# Designing a minibinder against MsrA

The target was the bacterial peptide methionine sulfoxide reductase MsrA.

Target sequence: MKNNVIYLAGGCFWGVQAFFDFQKGIIKTTVGYAQGDVNNPSYEEVCTGKTNHTETLKIEFDQSKISLKEILDLYFSIIDPFLLNQQGNDKGTQYRTGIYSVNNSDYILVKNYLKNFQEQASKTVVVENEMLKNFFNAEEYHQKYLDKNPNGYCHIDLSVYKK

Starting binder sequence: NPEKKLADTINKLKKSYSGEDKKKLEEHKEKLLGFLAKVPKLKEALKEIEEFQKFLKELKKDADVEANGKISKAFAYLGLIQEEVEKKLQ

Structure prediction before any mutation:
Amino acid sequence: MKNNVIYLAGGCFWGVQAFFDFQKGIIKTTVGYAQGDVNNPSYEEVCTGKTNHTETLKIEFDQSKISLKEILDLYFSIIDPFLLNQQGNDKGTQYRTGIYSVNNSDYILVKNYLKNFQEQASKTVVVENEMLKNFFNAEEYHQKYLDKNPNGYCHIDLSVYKK
Amino acid sequence: NPEKKLADTINKLKKSYSGEDKKKLEEHKEKLLGFLAKVPKLKEALKEIEEFQKFLKELKKDADVEANGKISKAFAYLGLIQEEVEKKLQ
């Protein structure tokens, strides 16, 4: 079994987690805070926008069942790649889009993916492509939030994707 | 204590608004806290949480970055309150 990991920032991590938990080949997801300037921030600190963290989903996946390219296709189906520091009505630097790789081969795959997407687009793609610098788990009540709170806030219309 | 955190967050959020939106923030806060303070208006509390979230979702559409962050915190605390209420109703 060959597991891989990718980190995706796509706006409010409650909705992003709920979306990816539906997908085949996903082994485990964890919501947290990535790419910021301080260690172990609280949700409240991240909400200020002053720590420079993104709300981020850690995705552990089975490469034999789902490829990184397929994950990126799913990710681009739910984000607006042209919105700076915003997804839906969620405004702030913590809601910026980004793809954070843990190895160079994945970083290059993402770079090529974004280049091909940009070539097809009339607007500037603002999705970050970076090596992961840091990631801190969000508080337990954030994990699987929409499973625990089905009527809770979600910036994604999940009804389009559920069957 | 998520009720205390919610109240503090709403009190700060109100400073960013005037008129009807400021009034609605106060009304939703007091209504929910009132239901939670009394034995046992827990089903009414659940209904009020839903209405409060609906109002906050609309408010978020035009909120600036600072208010947007406070609204996000309010959603988080409402979720915690909802979980606690649902546990009590089991």
């Amino acid at each position: 079994m060959k597991n891989n990991v990718i980190y995706l920032a796509g706006g409010c991590f409650w909705g992003v987690q709920a979306f990816f938990d539906f997908q085949k080949g996903i082994i485990k997801t964890t919501v947290g805070y990535a790419q910021g300037d301080v260690n172990n921030p609280s949700y409240e600190e991240v909400c200020t926008g002053k720590t420079n963290h993104t709300e981020t989903l850690k995705i552990e996946f089975d490469q034999s069942k789902i490829s990184l390219k397929e994950i990126l296709d799913l990710y681009f189906s739910i984000i607006d790649p042209f919105l700076l520091n915003q997804q839906g009505n969620d405004k702030g630097t913590q809601y910026r889009t980004g793809i954070y790789s843990v190895n160079n081969s994945d970083y290059i795959l993402v770079k090529n993916y974004l280049k091909n997407f940009q070539e097809q687009a009339s607007k500037t793609v603002v999705v970050e492509n970076e090596m992961l610098k840091n990631f801190f788990n969000a508080e337990e009540y954030h994990q699987k939030y929409l499973d625990k709170n089905p009527n809770g806030y979600c910036h994604i219309d999940l009804s389009v994707y559920k069957k | 204590n998520p009720e205390k955190k919610l109240a503090d967050t709403i009190n700060k959020l109100k400073k960013s608004y005037s008129g009807e939106d400021k009034k609605k923030l106060e009304e939703h806060k007091e209504k929910l806290l009132g239901f939670l303070a009394k034995v046992p208006k827990l089903k009414e509390a659940l209904k009020e949480i839903e209405e409060f979230q609906k109002f906050l979702k609309e408010l978020k559409k035009d909120a600036d970055v600072e208010a947007n962050g406070k609204i996000s915190k309010a959603f988080a605390y409402l979720g915690l309150i909802q979980e606690e209420v649902e546990k009590k109703l089991q």

Every structure and binding outcome below is a computed prediction, not a measurement.

## The face of helix 4

The first candidate carried L80I and was predicted to bind about as well as the starting design, which served as the template. In binder helix 4, leucine and isoleucine both rested against the target's Tyr141, suggesting that this contact was insensitive to where the side chain branched. Leu80 was retained.

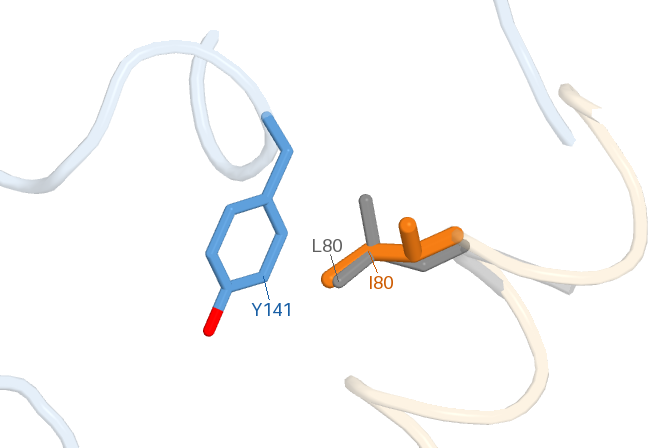
L80I beside target Tyr141, with the old side chain gray, the new one orange and the target residue blue. Here and below, any dashes link polar atoms that lie close in one sampled model; the text follows the consensus of the predictions, so the two can differ.

K73I made for a better binder in the model. Lys73 of helix 4 had lain against the target's Glu44 and Cys47; isoleucine kept both contacts and also reached target Tyr43. Elsewhere, binder Val65 met target Gly92, while binder Lys5 lost its salt bridge to target Glu44 and binder Ser72 its backbone hydrogen bond to Tyr43. A branched hydrocarbon probably suited the aromatic ring and cysteine better than a flexible, charged chain did. This candidate became the template.

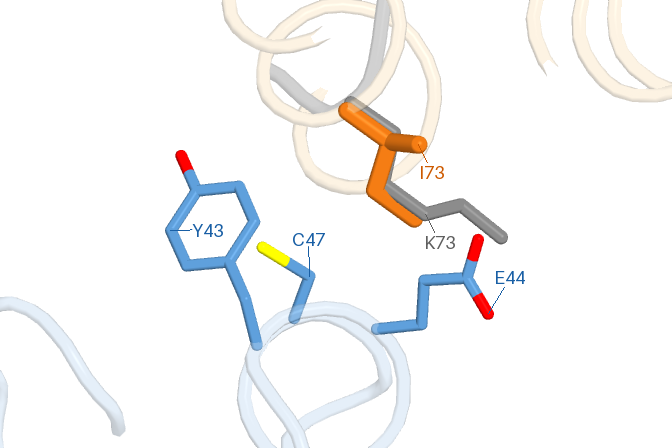
K73I with target Tyr43, Glu44 and Cys47.

The prediction for N68R was severely impaired binding. Asn68 of helix 4 had hydrogen-bonded to the backbone of the target's Asn89 and Lys91 and leaned on Lys91. The mutant could not be placed reliably, so its contacts were unknown. A short amide can meet backbone groups at close range, an arrangement that the much longer arginine probably could not reproduce. Asn68 stayed.

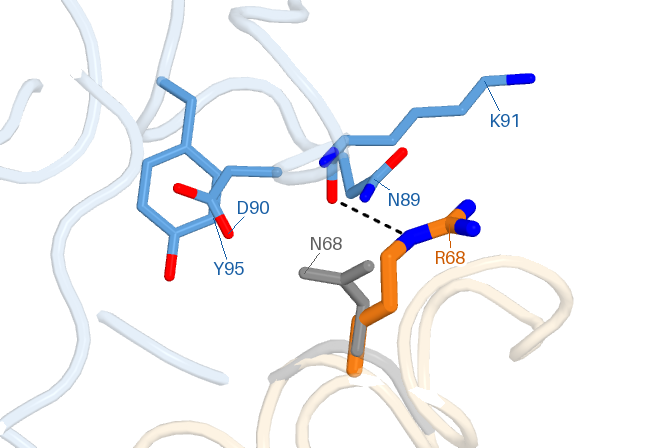
N68R with target Asn89, Asp90, Lys91 and Tyr95.

The S72N mutant was expected to bind less avidly than the template. Asparagine preserved the hydrogen bond from binder position 72 to the target's Tyr95 and added one to target Asp90. In binder helix 3, however, Lys60 no longer packed against Asp90, and Lys61 lost both its contact with target Asn89 and its backbone hydrogen bond to target Lys91. The larger side chain may have won its new bond by unsettling those interactions. It was not kept.

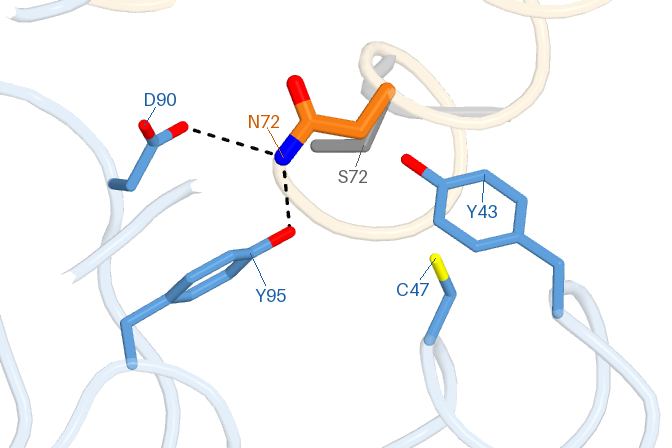
S72N with target Tyr43, Cys47, Asp90 and Tyr95.

A76Y made for a worse predicted binder. Ala76 of helix 4 had nestled against the target's Trp14 and Tyr43. Tyrosine kept Tyr43 and reached target Tyr141 and His142, but gave up Trp14, and binder Glu83 lost its hydrogen bond to target Asn149. The space among these rings seemed better suited to a methyl group than to another ring. The template was unchanged.

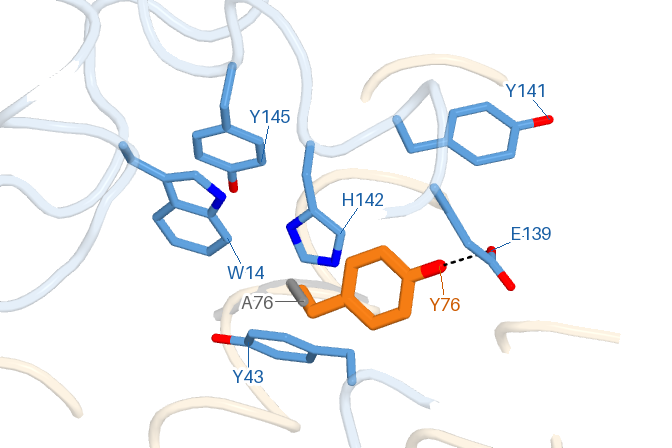
A76Y with target Trp14, Tyr43, Tyr141 and His142.

For S72A+A76H, the model returned greatly impaired binding. Lacking a hydroxyl, binder Ala72 lost the hydrogen bond to target Tyr95 and only grazed the surface. Binder His76 behaved much as tyrosine had, exchanging the target's Trp14 for Tyr141 and His142, and it hydrogen-bonded to the latter. Binder Lys61 and Phe75 also lost backbone hydrogen bonds to the target. The cost could not be divided between the two mutations, and both were dropped.

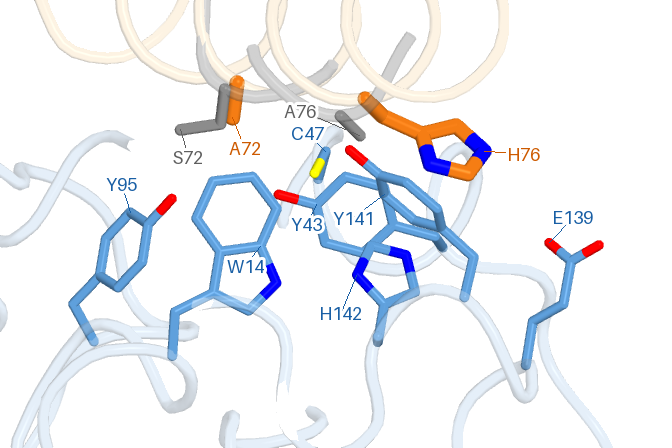
S72A+A76H with target Trp14, Tyr43, Tyr95, Tyr141 and His142.

## Around the target's Tyr153 and Tyr95

The K57Q mutant was predicted to bind more avidly than the template. This position in binder helix 3 lay against the target's Tyr153 whether it held lysine or glutamine, so the contacts did not explain the gain. A neutral amide may simply have been easier to accommodate there than a charge. K57Q joined K73I in the template.

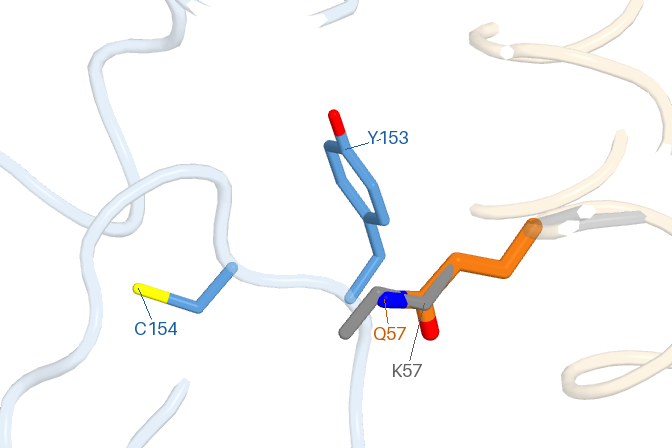
K57Q with target Tyr153 and Cys154.

S72N+A76Y made for a far worse binder in the model. Binder Asn72 still bonded to target Tyr95, while binder Tyr76 again lost target Trp14 and reached His142. In helix 3, Lys60 left the target's Tyr153, and Lys61 lost its hold on target Asn89 and Lys91. Two enlargements that had each been unfavorable alone did not rescue one another, and neither was carried forward.

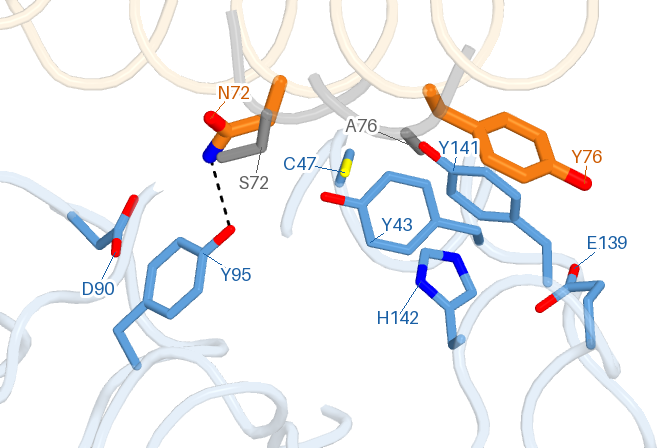
S72N+A76Y with target Tyr43, Asp90, Tyr95, Tyr141 and His142.

The computed result for F75I was essentially unaltered binding. Phe75 of helix 4 had touched the target's Trp14 and Tyr153 and made a backbone hydrogen bond to its Tyr145. Isoleucine kept only Trp14, and binder Lys60 also stopped packing against target Asp90 and Tyr153. That these losses cost so little suggested that a hydrophobic contact with Trp14 might suffice here. The template kept Phe75.

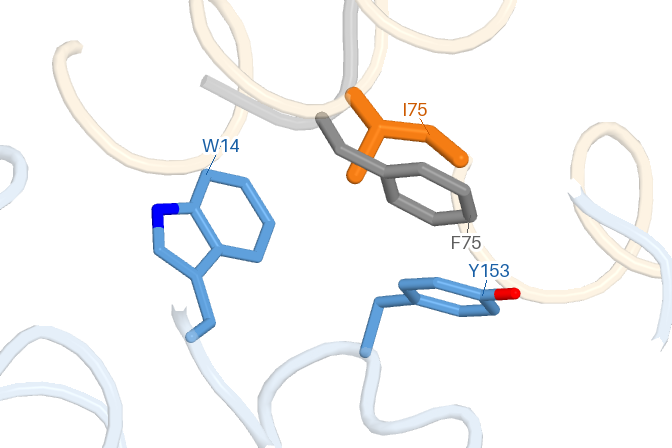
F75I with target Trp14 and Tyr153.

The S72D mutant was expected to bind less tightly than the template. Aspartate maintained the hydrogen bond to target Tyr95, but brought a negative charge close to the target's Asp90. Binder Asn68 lost its bond to the backbone of target Asn89, and binder Ile73 came away from target Tyr43. Repulsion between the carboxylates was a plausible cause, although the earlier asparagine suggested that size mattered too. Ser72 remained.

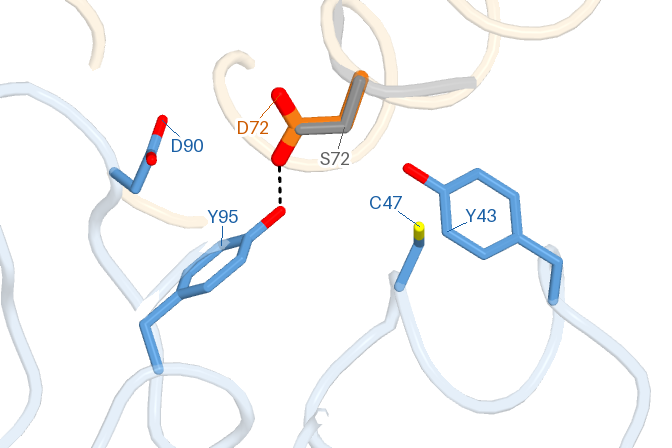
S72D with target Tyr43, Cys47, Asp90 and Tyr95.

## The scaffold behind the interface

K29L+A37G made for a better predicted binder. Neither position 29, in binder helix 2, nor position 37, in a binder loop, made lasting contact with the target before or after mutation. At the interface, binder Ser72 regained its backbone hydrogen bond to target Tyr43. The effect was presumably indirect, perhaps a change in how the helices settled, and could not be assigned to either mutation alone. Both entered the template.

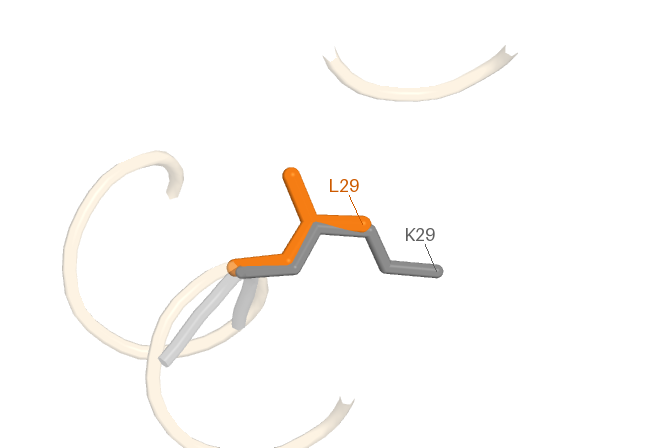
K29L, with no target residue near enough to be drawn.

For E44Q, the model gave practically unchanged binding. The binder's own Glu44, in helix 3, had no persistent partner on the target, and neither did the glutamine that replaced it. Its charge appeared to matter little to the interface, and the mutation was not adopted.

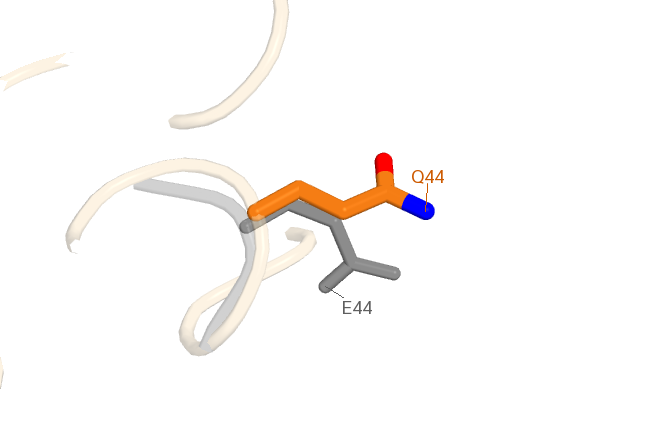
E44Q in the binder, with no target residue close enough to show.

## Along the target's loop from Asn89 to Tyr95

The K60R mutant was predicted to bind less avidly than the template. Lys60 of helix 3 had packed against the target's Asn89, Asp90 and Tyr153 and formed a salt bridge with Asp90. Arginine preserved all but the packing against Asp90. However, binder Lys61 and Ser72 lost their backbone hydrogen bonds to target Lys91 and Tyr43, respectively, and binder Val65 left target Gly92. The charge was conserved, but the broader guanidinium group may have shifted the fit. Lys60 was retained.

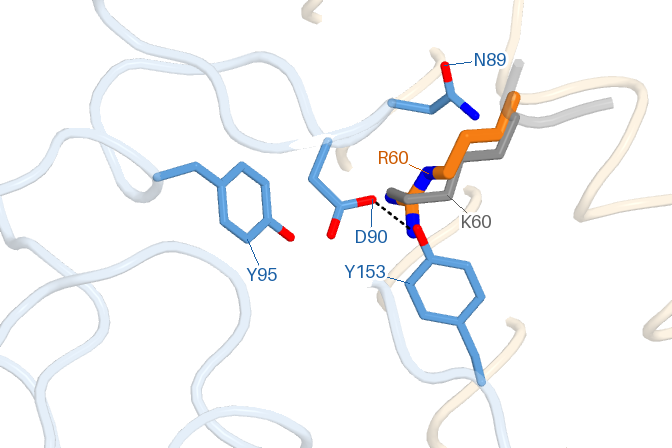
K60R with target Asn89, Asp90, Tyr95 and Tyr153.

F35D+S72A made for a poorer binder by prediction. Binder Ala72 lacked serine's hydrogen bonds to the target's Tyr43 and Tyr95 and merely brushed the surface. Position 35, in binder helix 2, had no stable target contact with either side chain, though replacing an aromatic ring with a charge could have disturbed the fold. Either mutation might have been responsible, and both were discarded.

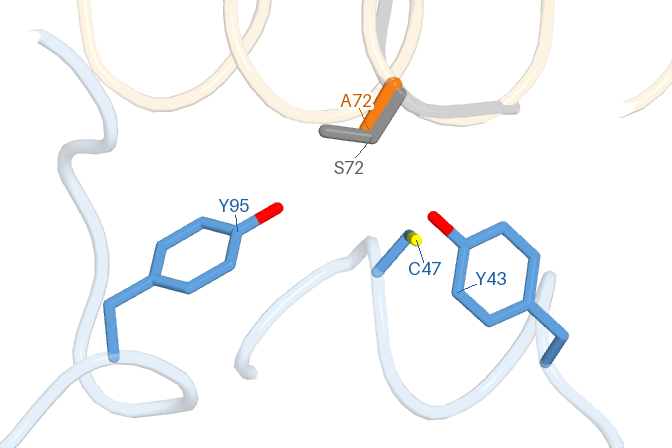
S72A with target Tyr43, Cys47 and Tyr95.

The prediction for Q53D+K61H, both in binder helix 3, was impaired binding. Position 53 only skimmed the target's Tyr145, Asn151 and Gly152, before and after. His61 stayed against target Asn89 and gained a hydrogen bond to it, but lost the backbone bond to target Lys91. In helix 4, Ser72 and Ile73 lost interactions with target Tyr43, and Ala76 parted from target Trp14. These losses may have outweighed the new bonds, including one from binder Gln57 to the backbone of Asn151. Neither mutation was tested alone, and neither was kept.

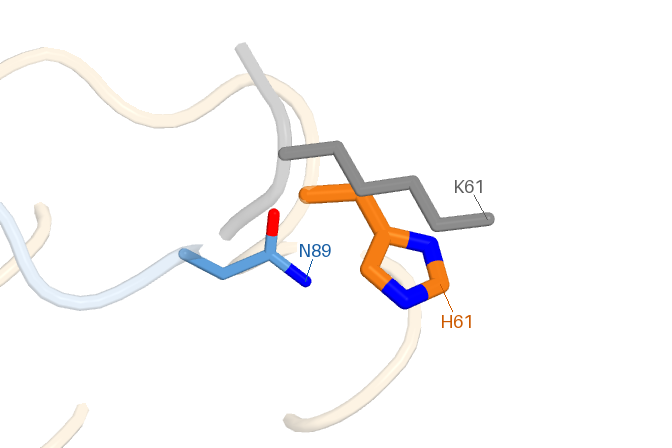
K61H with target Asn89.

S72D, tried again on the current template, was once more expected to weaken binding. Binder Asp72 bonded to and pressed against target Tyr95, but lost the backbone hydrogen bond to target Tyr43 and again sat near target Asp90. A new backbone bond between binder Lys60 and target Lys91 evidently did not compensate. The repeat supported the inference that an acid was poorly suited here, and serine stayed.

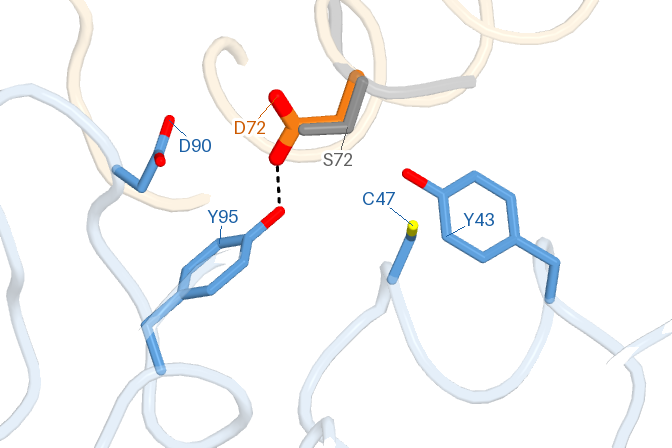
S72D among target Tyr43, Cys47, Asp90 and Tyr95.

## The aromatic contacts and an outlying binder loop

F75V+L80Y made for an essentially unchanged binder in the model. In helix 4, Val75 kept only the contact with target Trp14, as isoleucine had, and Tyr80 took over leucine's contact with target Tyr141. Binder Lys60 lost its packing but gained a backbone bond to target Lys91, while binder Asn68 and Glu83 picked up target Asp90 and Tyr141, respectively. Both mutated positions again appeared tolerant, although opposing effects could have cancelled. The template stood.

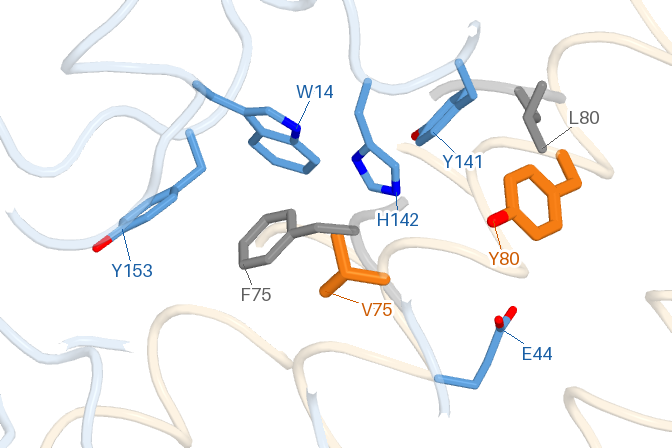
F75V+L80Y with target Trp14, Glu44, Tyr141, His142 and Tyr153.

The computed outcome for K41D was binding about equal to the template's. Neither lysine nor aspartate at this binder loop position engaged the target consistently, which probably explained why reversing the charge mattered so little. The mutation was not carried forward.

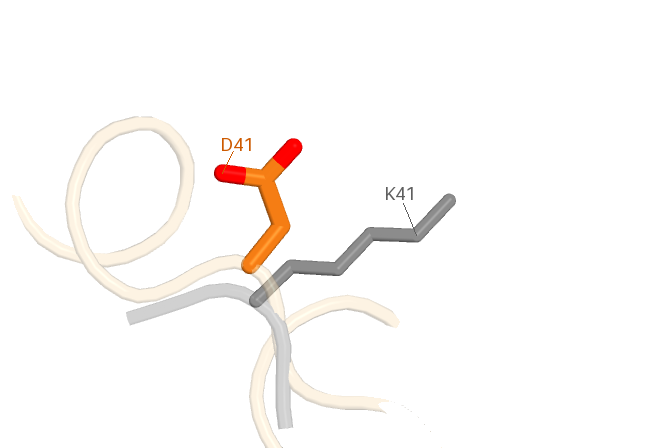
K41D, with no target residue near enough to appear.

## The interface as a whole

The best design carried K29L+A37G+K57Q+K73I. It was predicted to bind far better than the starting design, and its interface was modelled with confidence.

Final binder sequence: NPEKKLADTINKLKKSYSGEDKKKLEEHLEKLLGFLGKVPKLKEALKEIEEFQKFLQELKKDADVEANGKISIAFAYLGLIQEEVEKKLQ

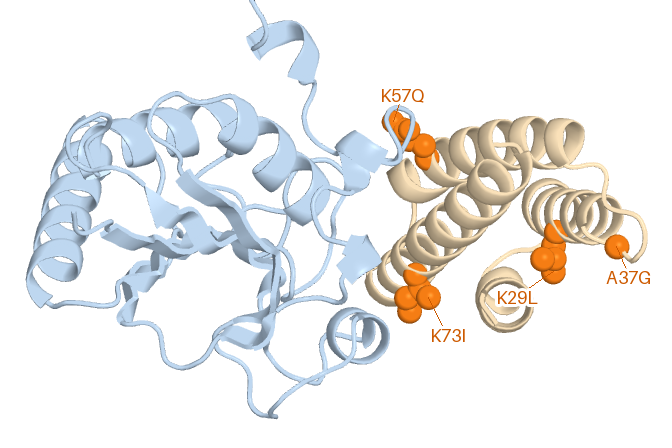
The final complex, with the target pale blue, the binder pale orange and the side chains that differ from the start as orange spheres.

The predictions favored a binder whose helix 4 fitted closely against MsrA through compact side chains. These were a short amide at position 68 for the backbone of target Asn89 and Lys91, a small hydroxyl at 72 for target Tyr95, a branched hydrophobe at 73 for target Tyr43, Glu44 and Cys47, and a methyl at 76 for target Trp14 and Tyr43. Binder positions 75 and 80 accepted several largely hydrophobic residues, all of which maintained contact with target Trp14 and Tyr141, respectively.

In helix 3, the predictions favored glutamine over lysine at 57, beside target Tyr153, and lysine over arginine at 60, opposite target Asp90. The backbone bond from binder Lys61 to target Lys91 seemed worth preserving, since every candidate that lost it fared worse. Away from the interface, binder Leu29 and Gly37 were favored as a pair.

The changes to avoid, by these predictions, were arginine at binder position 68, a larger or acidic residue at 72 and a bulky ring at 76. Alanine at 72 and histidine at 61 were also suspect, though tested only alongside other mutations. On this surface, an added hydrogen bond did not improve predicted binding when it came at the expense of the surrounding fit.